Substitutions in a minibinder against a Campylobacter antitoxin

The target, from the antitoxin component of a Campylobacter toxin-antitoxin system: MFEKSSVERLKKISDKISSILNKCEDGVAQALADEDVLQPAIMMQFINIHALLKGLQESNDLQALAIFSKDEIRAINAIRNIASHEYERLNFELIEIAIKDYLPTLNQKITSALKPYRKGKSEG

The starting design, a helical minibinder of 82 residues: MSLIEEYRKSMAELKTLLSNFIASGGEGSLEVALVALAVLDILEELRKTEKDPDNRAETEEGFAELYALIELFVRKRRAFQQ

Folding the sequences together gives this model.
């Protein structure tokens, strides 16, 4: 059973993931190469995801945190640091893989974990 | 487990994952990418917090090794996608 604040944070994380995936719908590498518009927009969403995950960690809701492995938490933090600084282009290849292969599976895990909390007020 | 021990374990795991990725012709690329990012995060934390001179030296050597491994990963991944 997730805390109410954890449910809200997870919903926001899912929204941010969906935003990144939508911005990449014409190609992840192409989106990351767009330094004027798509790249900074994607990086801002990763920064937002990191902040939401940090809030989840501070709440100490172990059931909600179990959605993320220790390595995934560290990877999200590394991506935020890359997003906040200009790093080598090799790091963008790792971010491309995370967008293509990690974010969709992470989003599926989050949305599945949230199914019990999606009921509307009409049942209430 | 100390942060330097976490780095050593994660770097060893990265090397194993990368070796398996190369041997399989491209399987497990996500796991390599995630653990490489995790090692980068650990090394950045070590750079900020580690006080022992030997561990500080290991940290800087770790950055150089990490980027060499990332370069190898990217090169092989591109080759397997051809």
């Amino acid at each position: 059973m997730f805390e109410k604040s954890s449910v809200e944070r997870l919903k926001k994380i899912s929204d941010k993931i969906s935003s990144i995936l939508n911005k990449c719908e014409d190609g992840v590498a192409q989106a990351l190469a767009d330094e004027d518009v798509l790249q900074p927009a994607i990086m801002m969403q990763f920064i937002n995801i990191h902040a939401l995950l940090k809030g989840l960690q501070e709440s100490n809701d172990l059931q909600a945190l179990a959605i993320f492995s220790k390595d995934e938490i560290r990877a999200i933090n590394a991506i935020r640091n890359i997003a906040s600084h200009e790093y080598e282009r090799l790091n963008f290849e790792l971010i491309e893989i995370a967008i293509k292969d990690y974010l969709p599976t992470l989003n599926q895990k989050i949305t599945s974990a949230l199914k019990p909390y999606r009921k509307g007020k009409s049942e209430g | 487990m100390s942060l330097i021990e976490e780095y050593r374990k994660s770097m060893a795991e990265l090397k194993t994952l990368l070796s398996n990725f190369i041997a399989s012709g491209g399987e497990g690329s996500l796991e390599v990418a995630l653990v490489a990012l995790a090692v980068l995060d650990i090394l950045e934390e070590l750079r900020k917090t580690e006080k022992d001179p030997d561990n500080r030296a290991e940290t800087e050597e770790g950055f150089a090794e990490l980027y060499a491994l990332i370069e190898l990963f990217v090169r092989k991944r591109r080759a397997f996608q051809q």

The site is a largely helical face of the target, where nonpolar A75, A78, I79, I82, L90, L94 and I97 lie among charged residues such as D71, R74, E93 and D101. The binder meets it mainly with helices 2 and 3. All structures and outcomes here are computed predictions, with no measurement behind them. Each variant is made from the best design so far, called the reference, and compared with it. Substitutions are always in the binder.

1. Does the V35K and R77Y variant enhance affinity, reduce it, or leave it unchanged? It is predicted to enhance affinity, and becomes the reference. On helix 2, V35 only grazes target D71, whereas lysine lies against it and forms a salt bridge. On helix 3, R77 pairs with target E93 but sits near the like charge of target K100. Tyrosine gives up both, stays against target I97 and hydrogen-bonds to target D101, as binder S29 now does too. Either substitution could account for the gain.

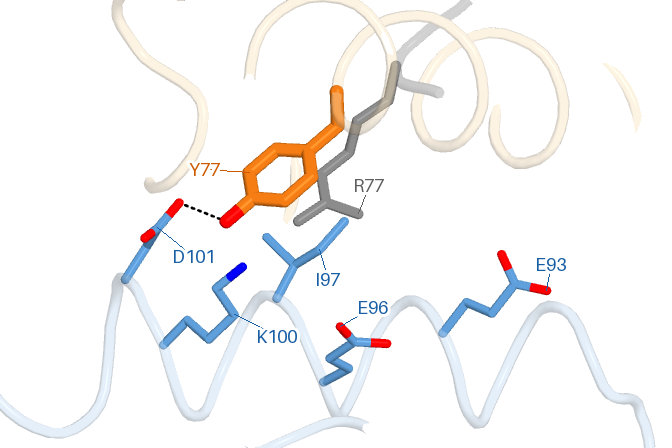
R77Y is shown with target E93, I97, K100 and D101, the old side chain in gray, the new one in orange and target residues in blue. Throughout, dashed lines are the polar contacts of just the one model drawn; the text counts only contacts that most of the models share.

2. Is Y77F likely to harm binding? Yes, it is predicted to be harmful, so Y77 stays. Phenylalanine still rests on target I97, but it lacks the hydroxyl and loses contact with target D101. Binder S29 loses its hydrogen bond to that aspartate as well, suggesting that tyrosine supports a small polar network there.

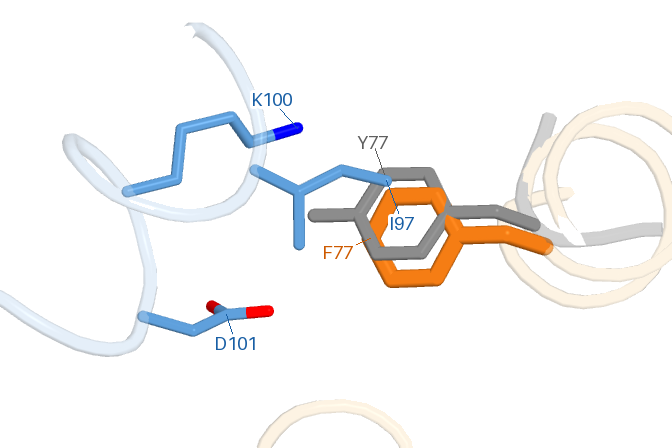
Y77F is shown with target I97, K100 and D101.

3. Should the D41Y and F73I variant be considered a downgrade from the reference? No, it is modelled as essentially a lateral move and is not kept. On helix 2, tyrosine replaces the aspartate's salt bridge to target R74 and hydrogen bond to target N77 with packing across target R74, N77 and A78. On helix 3, F73 covers target L94 and I97, while isoleucine hardly reaches I97. The two effects may be small or may cancel.

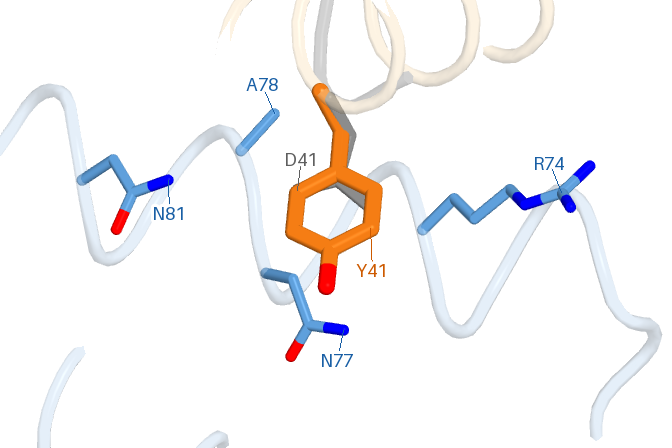
D41Y is shown with target R74, N77, A78 and N81.

4. Does the design bind worse than the reference after R78H? No, it is expected to bind about the same, and the reference stands. This helix 3 position trades a salt bridge with target E93 for a hydrogen bond to it, so the charge pairing seems to offer little advantage.

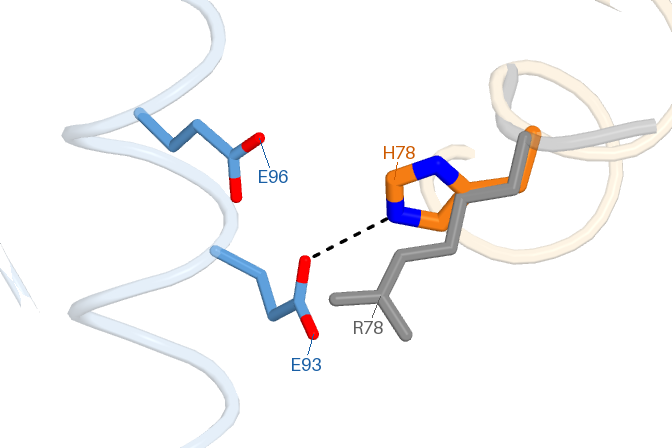
R78H is shown with target E93 and E96.

5. Is E6Q affinity-enhancing, affinity-reducing or neutral? It is predicted to be neutral and is not carried forward. From helix 1, E6 forms salt bridges with target K70 and R74, while glutamine only brushes the arginine. The loss may be tolerated because binder D41 and E45 also pair with target R74.

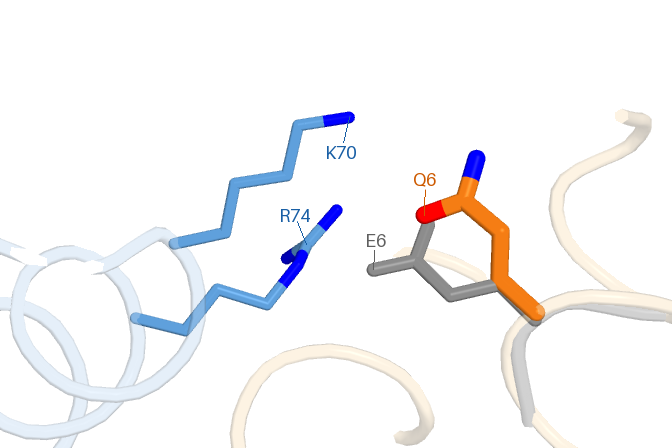
E6Q is shown with target K70 and R74.

6. Is L30A likely to be harmful to binding? No, it is predicted to be beneficial, and the variant becomes the reference. On helix 2, leucine touches target D101, Y102 and T105, and alanine keeps D101 and Y102. A turn away, binder L34 gains contact with target D71, E72 and A75. The smaller side chain may let this stretch of helix settle closer.

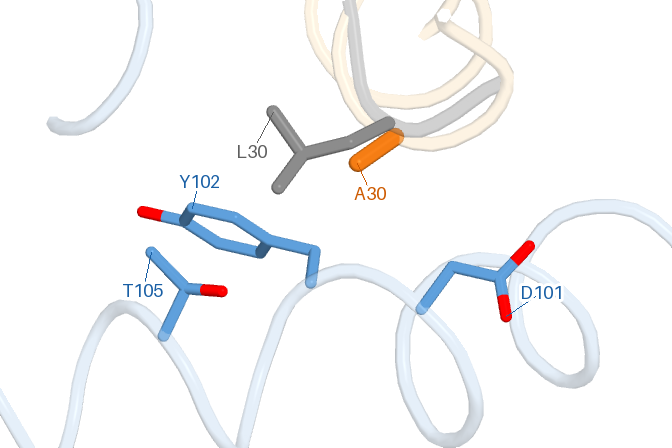
L30A is shown with target D101, Y102 and T105.

7. Does L34N count as a downgrade from the reference? Yes, the prediction is a large downgrade, and the substitution is dropped. Leucine spreads from helix 2 over target D71, E72, A75 and Y102, whereas asparagine reaches only E72 and Y102. A polar amide is probably a poor replacement for a hydrocarbon between the target's alanine and tyrosine ring.

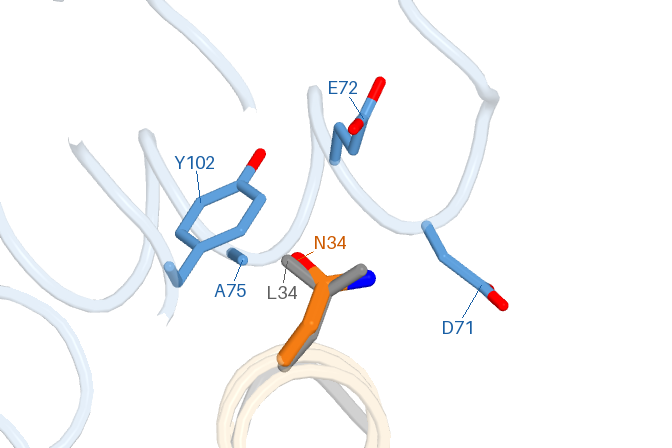
L34N is shown with target D71, E72, A75 and Y102.

8. Is the design a worse binder after L34I and K48A? No, it is predicted to bind better, and both substitutions enter the reference. Isoleucine meets the same target residues as leucine: D71, E72, A75 and Y102. Position 48, farther along helix 2, has no lasting contact as lysine or alanine. Binder Y67 also shifts from target L90 to E88. Isoleucine may fit more snugly, but the contacts neither explain the gain nor assign it to one substitution.

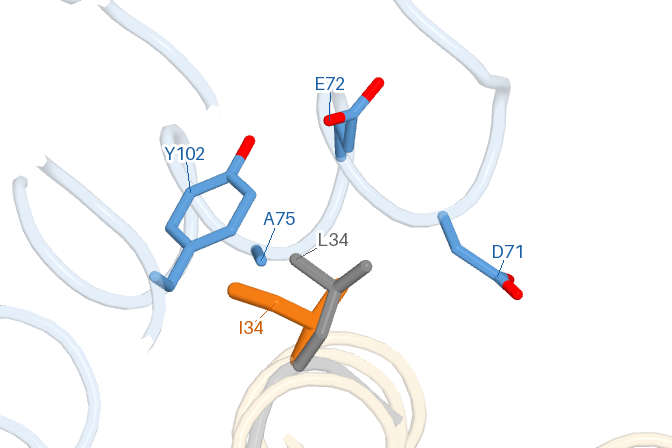
L34I is shown with target D71, E72, A75 and Y102.

9. Does I34M raise affinity, lower it, or make no difference? It lowers the computed affinity, so I34 stays. Methionine holds on to target A75 and Y102 but loses target D71 and E72. Being nonpolar is apparently not enough here, and a branched side chain seems to fill the space better than a flexible, unbranched one.

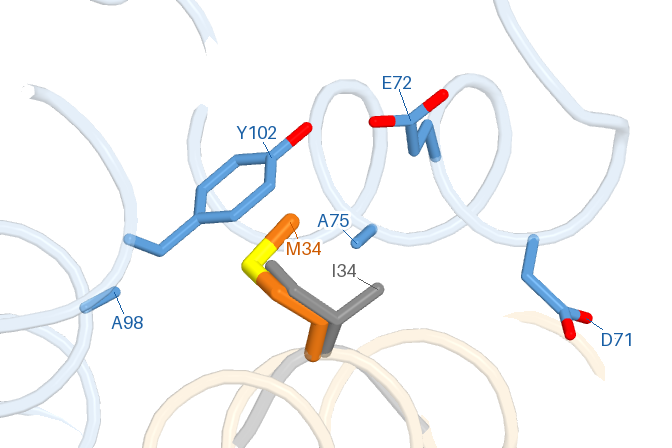
I34M is shown with target D71, E72, A75, A98 and Y102.

10. Is I4M likely to hurt binding? No, it is predicted to be neutral, leaving the reference unchanged. Neither side chain at this helix 1 position makes sustained contact with the target. Binder Y67 regains contact with target L90, with no evident benefit.

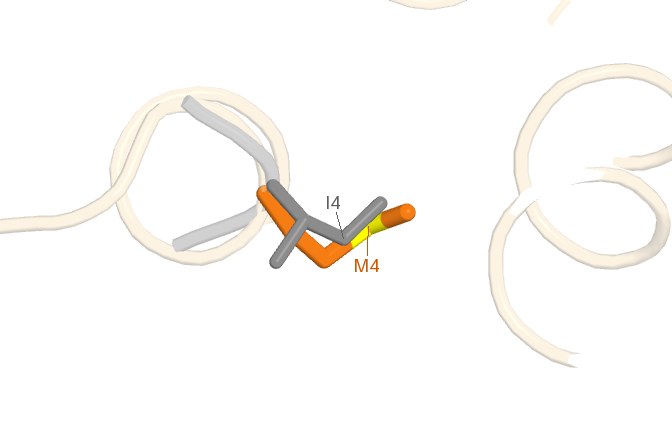
I4M is shown with no target residue near enough to draw.

11. Should S29Y be regarded as a downgrade? Yes, it is modelled as a severe one, and S29 stays. On helix 2, tyrosine preserves the serine's hydrogen bond to target D101 and adds packing against target I97 and D101. However, binder A30 loses target D101 and Y102, and binder Y77 loses its hydrogen bond to the aspartate. The bulky ring probably crowds its neighbours out of place.

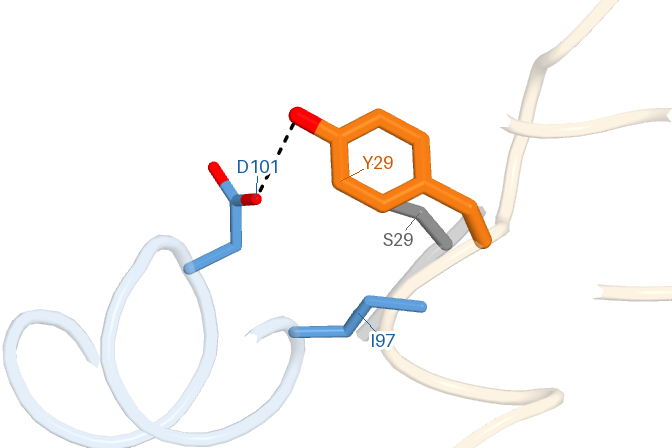
S29Y is shown with target I97 and D101.

12. Is binding weaker after R78F than in the reference? No, it is predicted to be stronger, and F78 is carried forward. Arginine here forms salt bridges with target E93 and E96, while phenylalanine lies against target E96 and I97. Elsewhere, binder E71 gains target L90, while binder L40 and Y67 lose target I82 and E88 respectively. Nonpolar contact may suit this spot, though the contacts alone do not establish the cause.

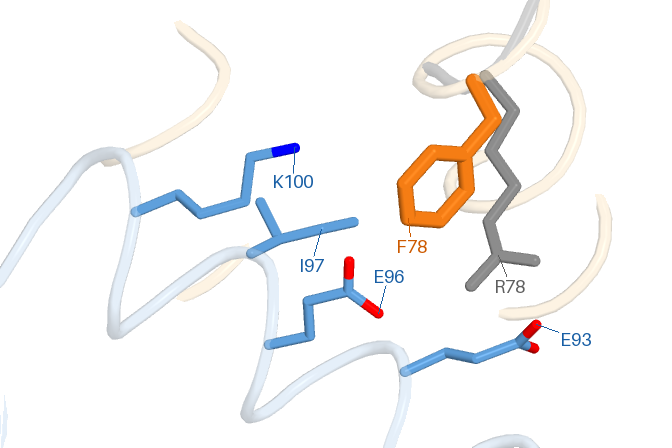
R78F is shown with target E93, E96, I97 and K100.

13. Is the E45Q and F73W variant affinity-enhancing, affinity-reducing or neutral? It is predicted to reduce affinity and is set aside. On helix 2, glutamine turns a salt bridge with target R74 into a hydrogen bond. Tryptophan covers target L94 and I97 as F73 does, but binder I70 loses its hold on that leucine. The missing charge, the larger ring or both could be responsible.

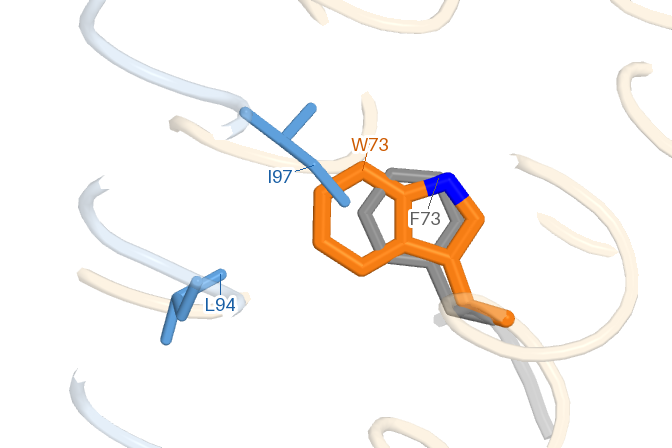
F73W is shown with target L94 and I97.

14. Are L14F and E71R together likely to harm binding? Yes, the pair is expected to be harmful, and neither is kept. Position 14 on helix 1 has no stable target contact before or after, and position 71 on helix 3 touches target L90 with either side chain. The contacts leave this loss unexplained.

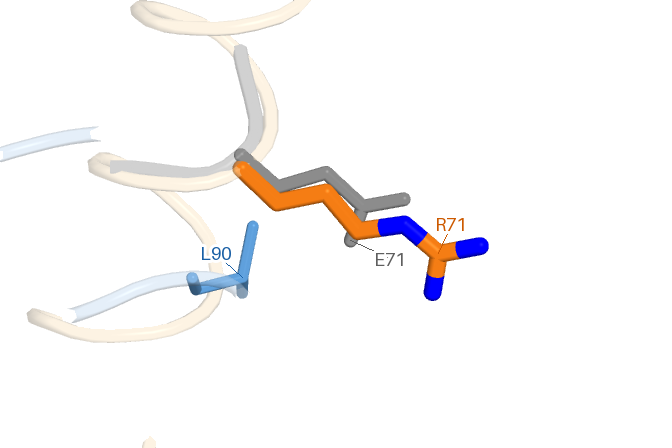
E71R is shown with target L90.

15. Would D41G be a step down from the reference? Yes, it is a predicted downgrade, so D41 stays. Aspartate lies against target R74 and N77, with a salt bridge to the first and a hydrogen bond to the second. Glycine merely skims target A78, and contacts gained elsewhere do not compensate. Since tyrosine is tolerated here alongside F73I, the cost may lie in lost packing or glycine's tendency to loosen helices more than in lost charge.

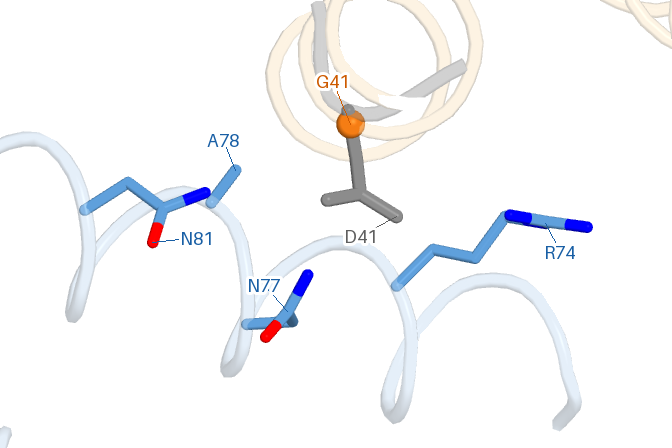
D41G is shown with target R74, N77, A78 and N81.

16. Does the design bind worse with L40K and Y67Q? No, its modelled binding is about the same, and the reference stands. On helix 2, L40 scarcely reaches target I82 and N91, while lysine rests on I82 and forms a salt bridge with target E86. On helix 3, glutamine gives up the tyrosine's packing and hydrogen bond with target N91 and touches target L90 instead. Gains and losses may offset each other.

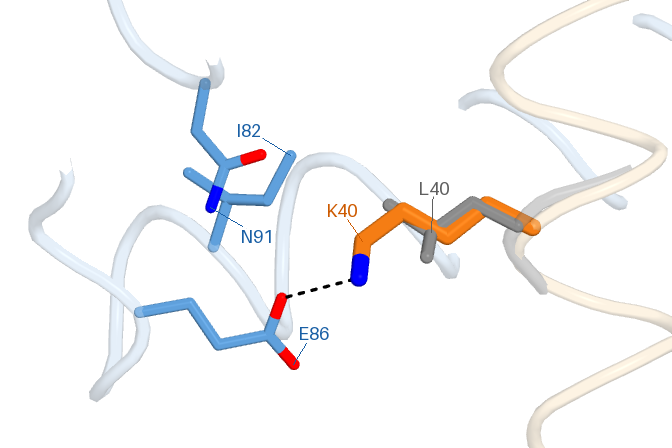
L40K is shown with target I82, E86 and N91.

17. Does F78E enhance affinity, reduce it, or leave it as it is? The prediction is neutral, and F78 is retained. Glutamate loses the ring's contacts with target E96 and I97 and brings a like charge near target E93. The contacts do not explain why this is tolerated, and it casts doubt on ring packing as the reason for the gain with R78F.

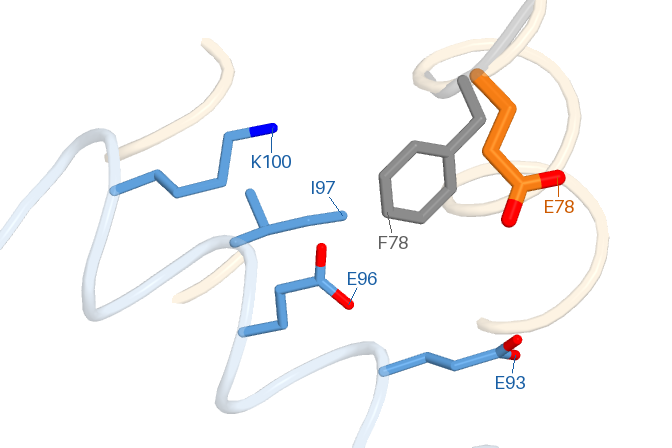
F78E is shown with target E93, E96, I97 and K100.

18. Is A64K likely to be harmful to binding? No, it is expected to be neutral and is not adopted. Neither alanine nor the longer, charged lysine makes a persistent target contact from this helix 3 position, which fits the lack of effect.

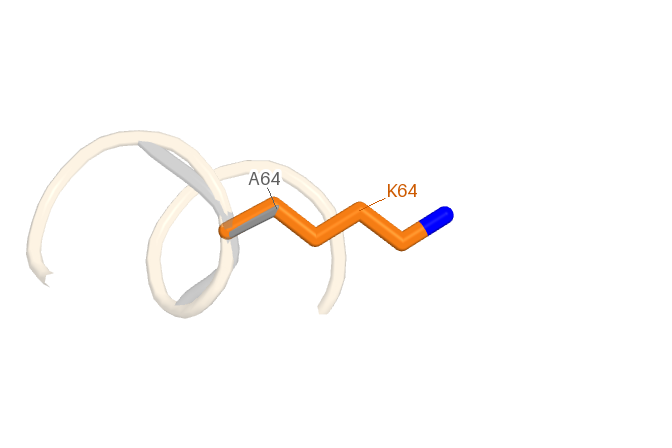
A64K is shown with no target residue near enough to draw.

The best design overall carries L30A, L34I, V35K, K48A, R77Y and R78F. It is predicted to bind far better than the start, and its interface is modelled with confidence.

Its sequence: MSLIEEYRKSMAELKTLLSNFIASGGEGSAEVAIKALAVLDILEELRATEKDPDNRAETEEGFAELYALIELFVRKYFAFQQ

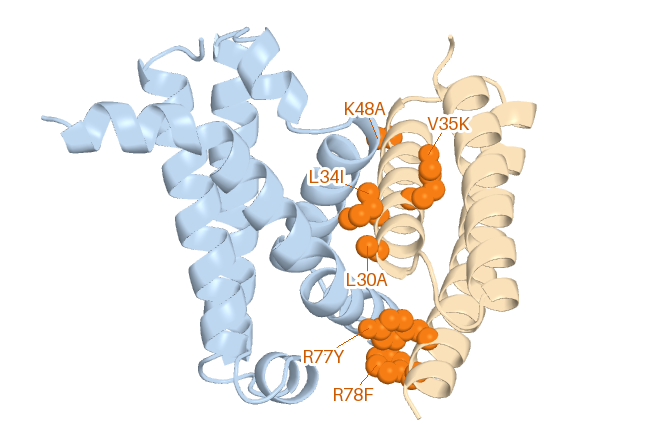
The whole final complex is shown with the target in pale blue, the binder in pale orange and the side chains that differ from the start as orange spheres.

What does this target want from a binder? The predictions favor a nonpolar centre with polar partners around it. Binder L37 lies on target A75, A78, I79 and L94, and binder A36, I70 and F73 gather over the patch formed by target L94 and I97, although no variant tests any of these alone. Binder position 34 does best with a branched nonpolar side chain, isoleucine or leucine, against target A75 and Y102. Near target D101, the preference is for small binder residues, S29 and A30, and for Y77, whose hydroxyl joins the serine's in hydrogen bonding to the aspartate.

Among the other charged contacts, binder K35 complements target D71, though its benefit is seen only together with R77Y. Binder position 41 appears to need a side chain that covers target R74 and N77. Phenylalanine is favored over arginine at binder position 78, but glutamate does about as well, so a ring is not essential. Binder positions 4, 6 and 64 tolerate the substitutions tried.

The predictions argue against asparagine at binder position 34 and tyrosine at 29 above all, and also against methionine at 34, glycine at 41 and removing the hydroxyl at 77. They disfavor E45Q with F73W and L14F with E71R, without showing which member of each pair is at fault.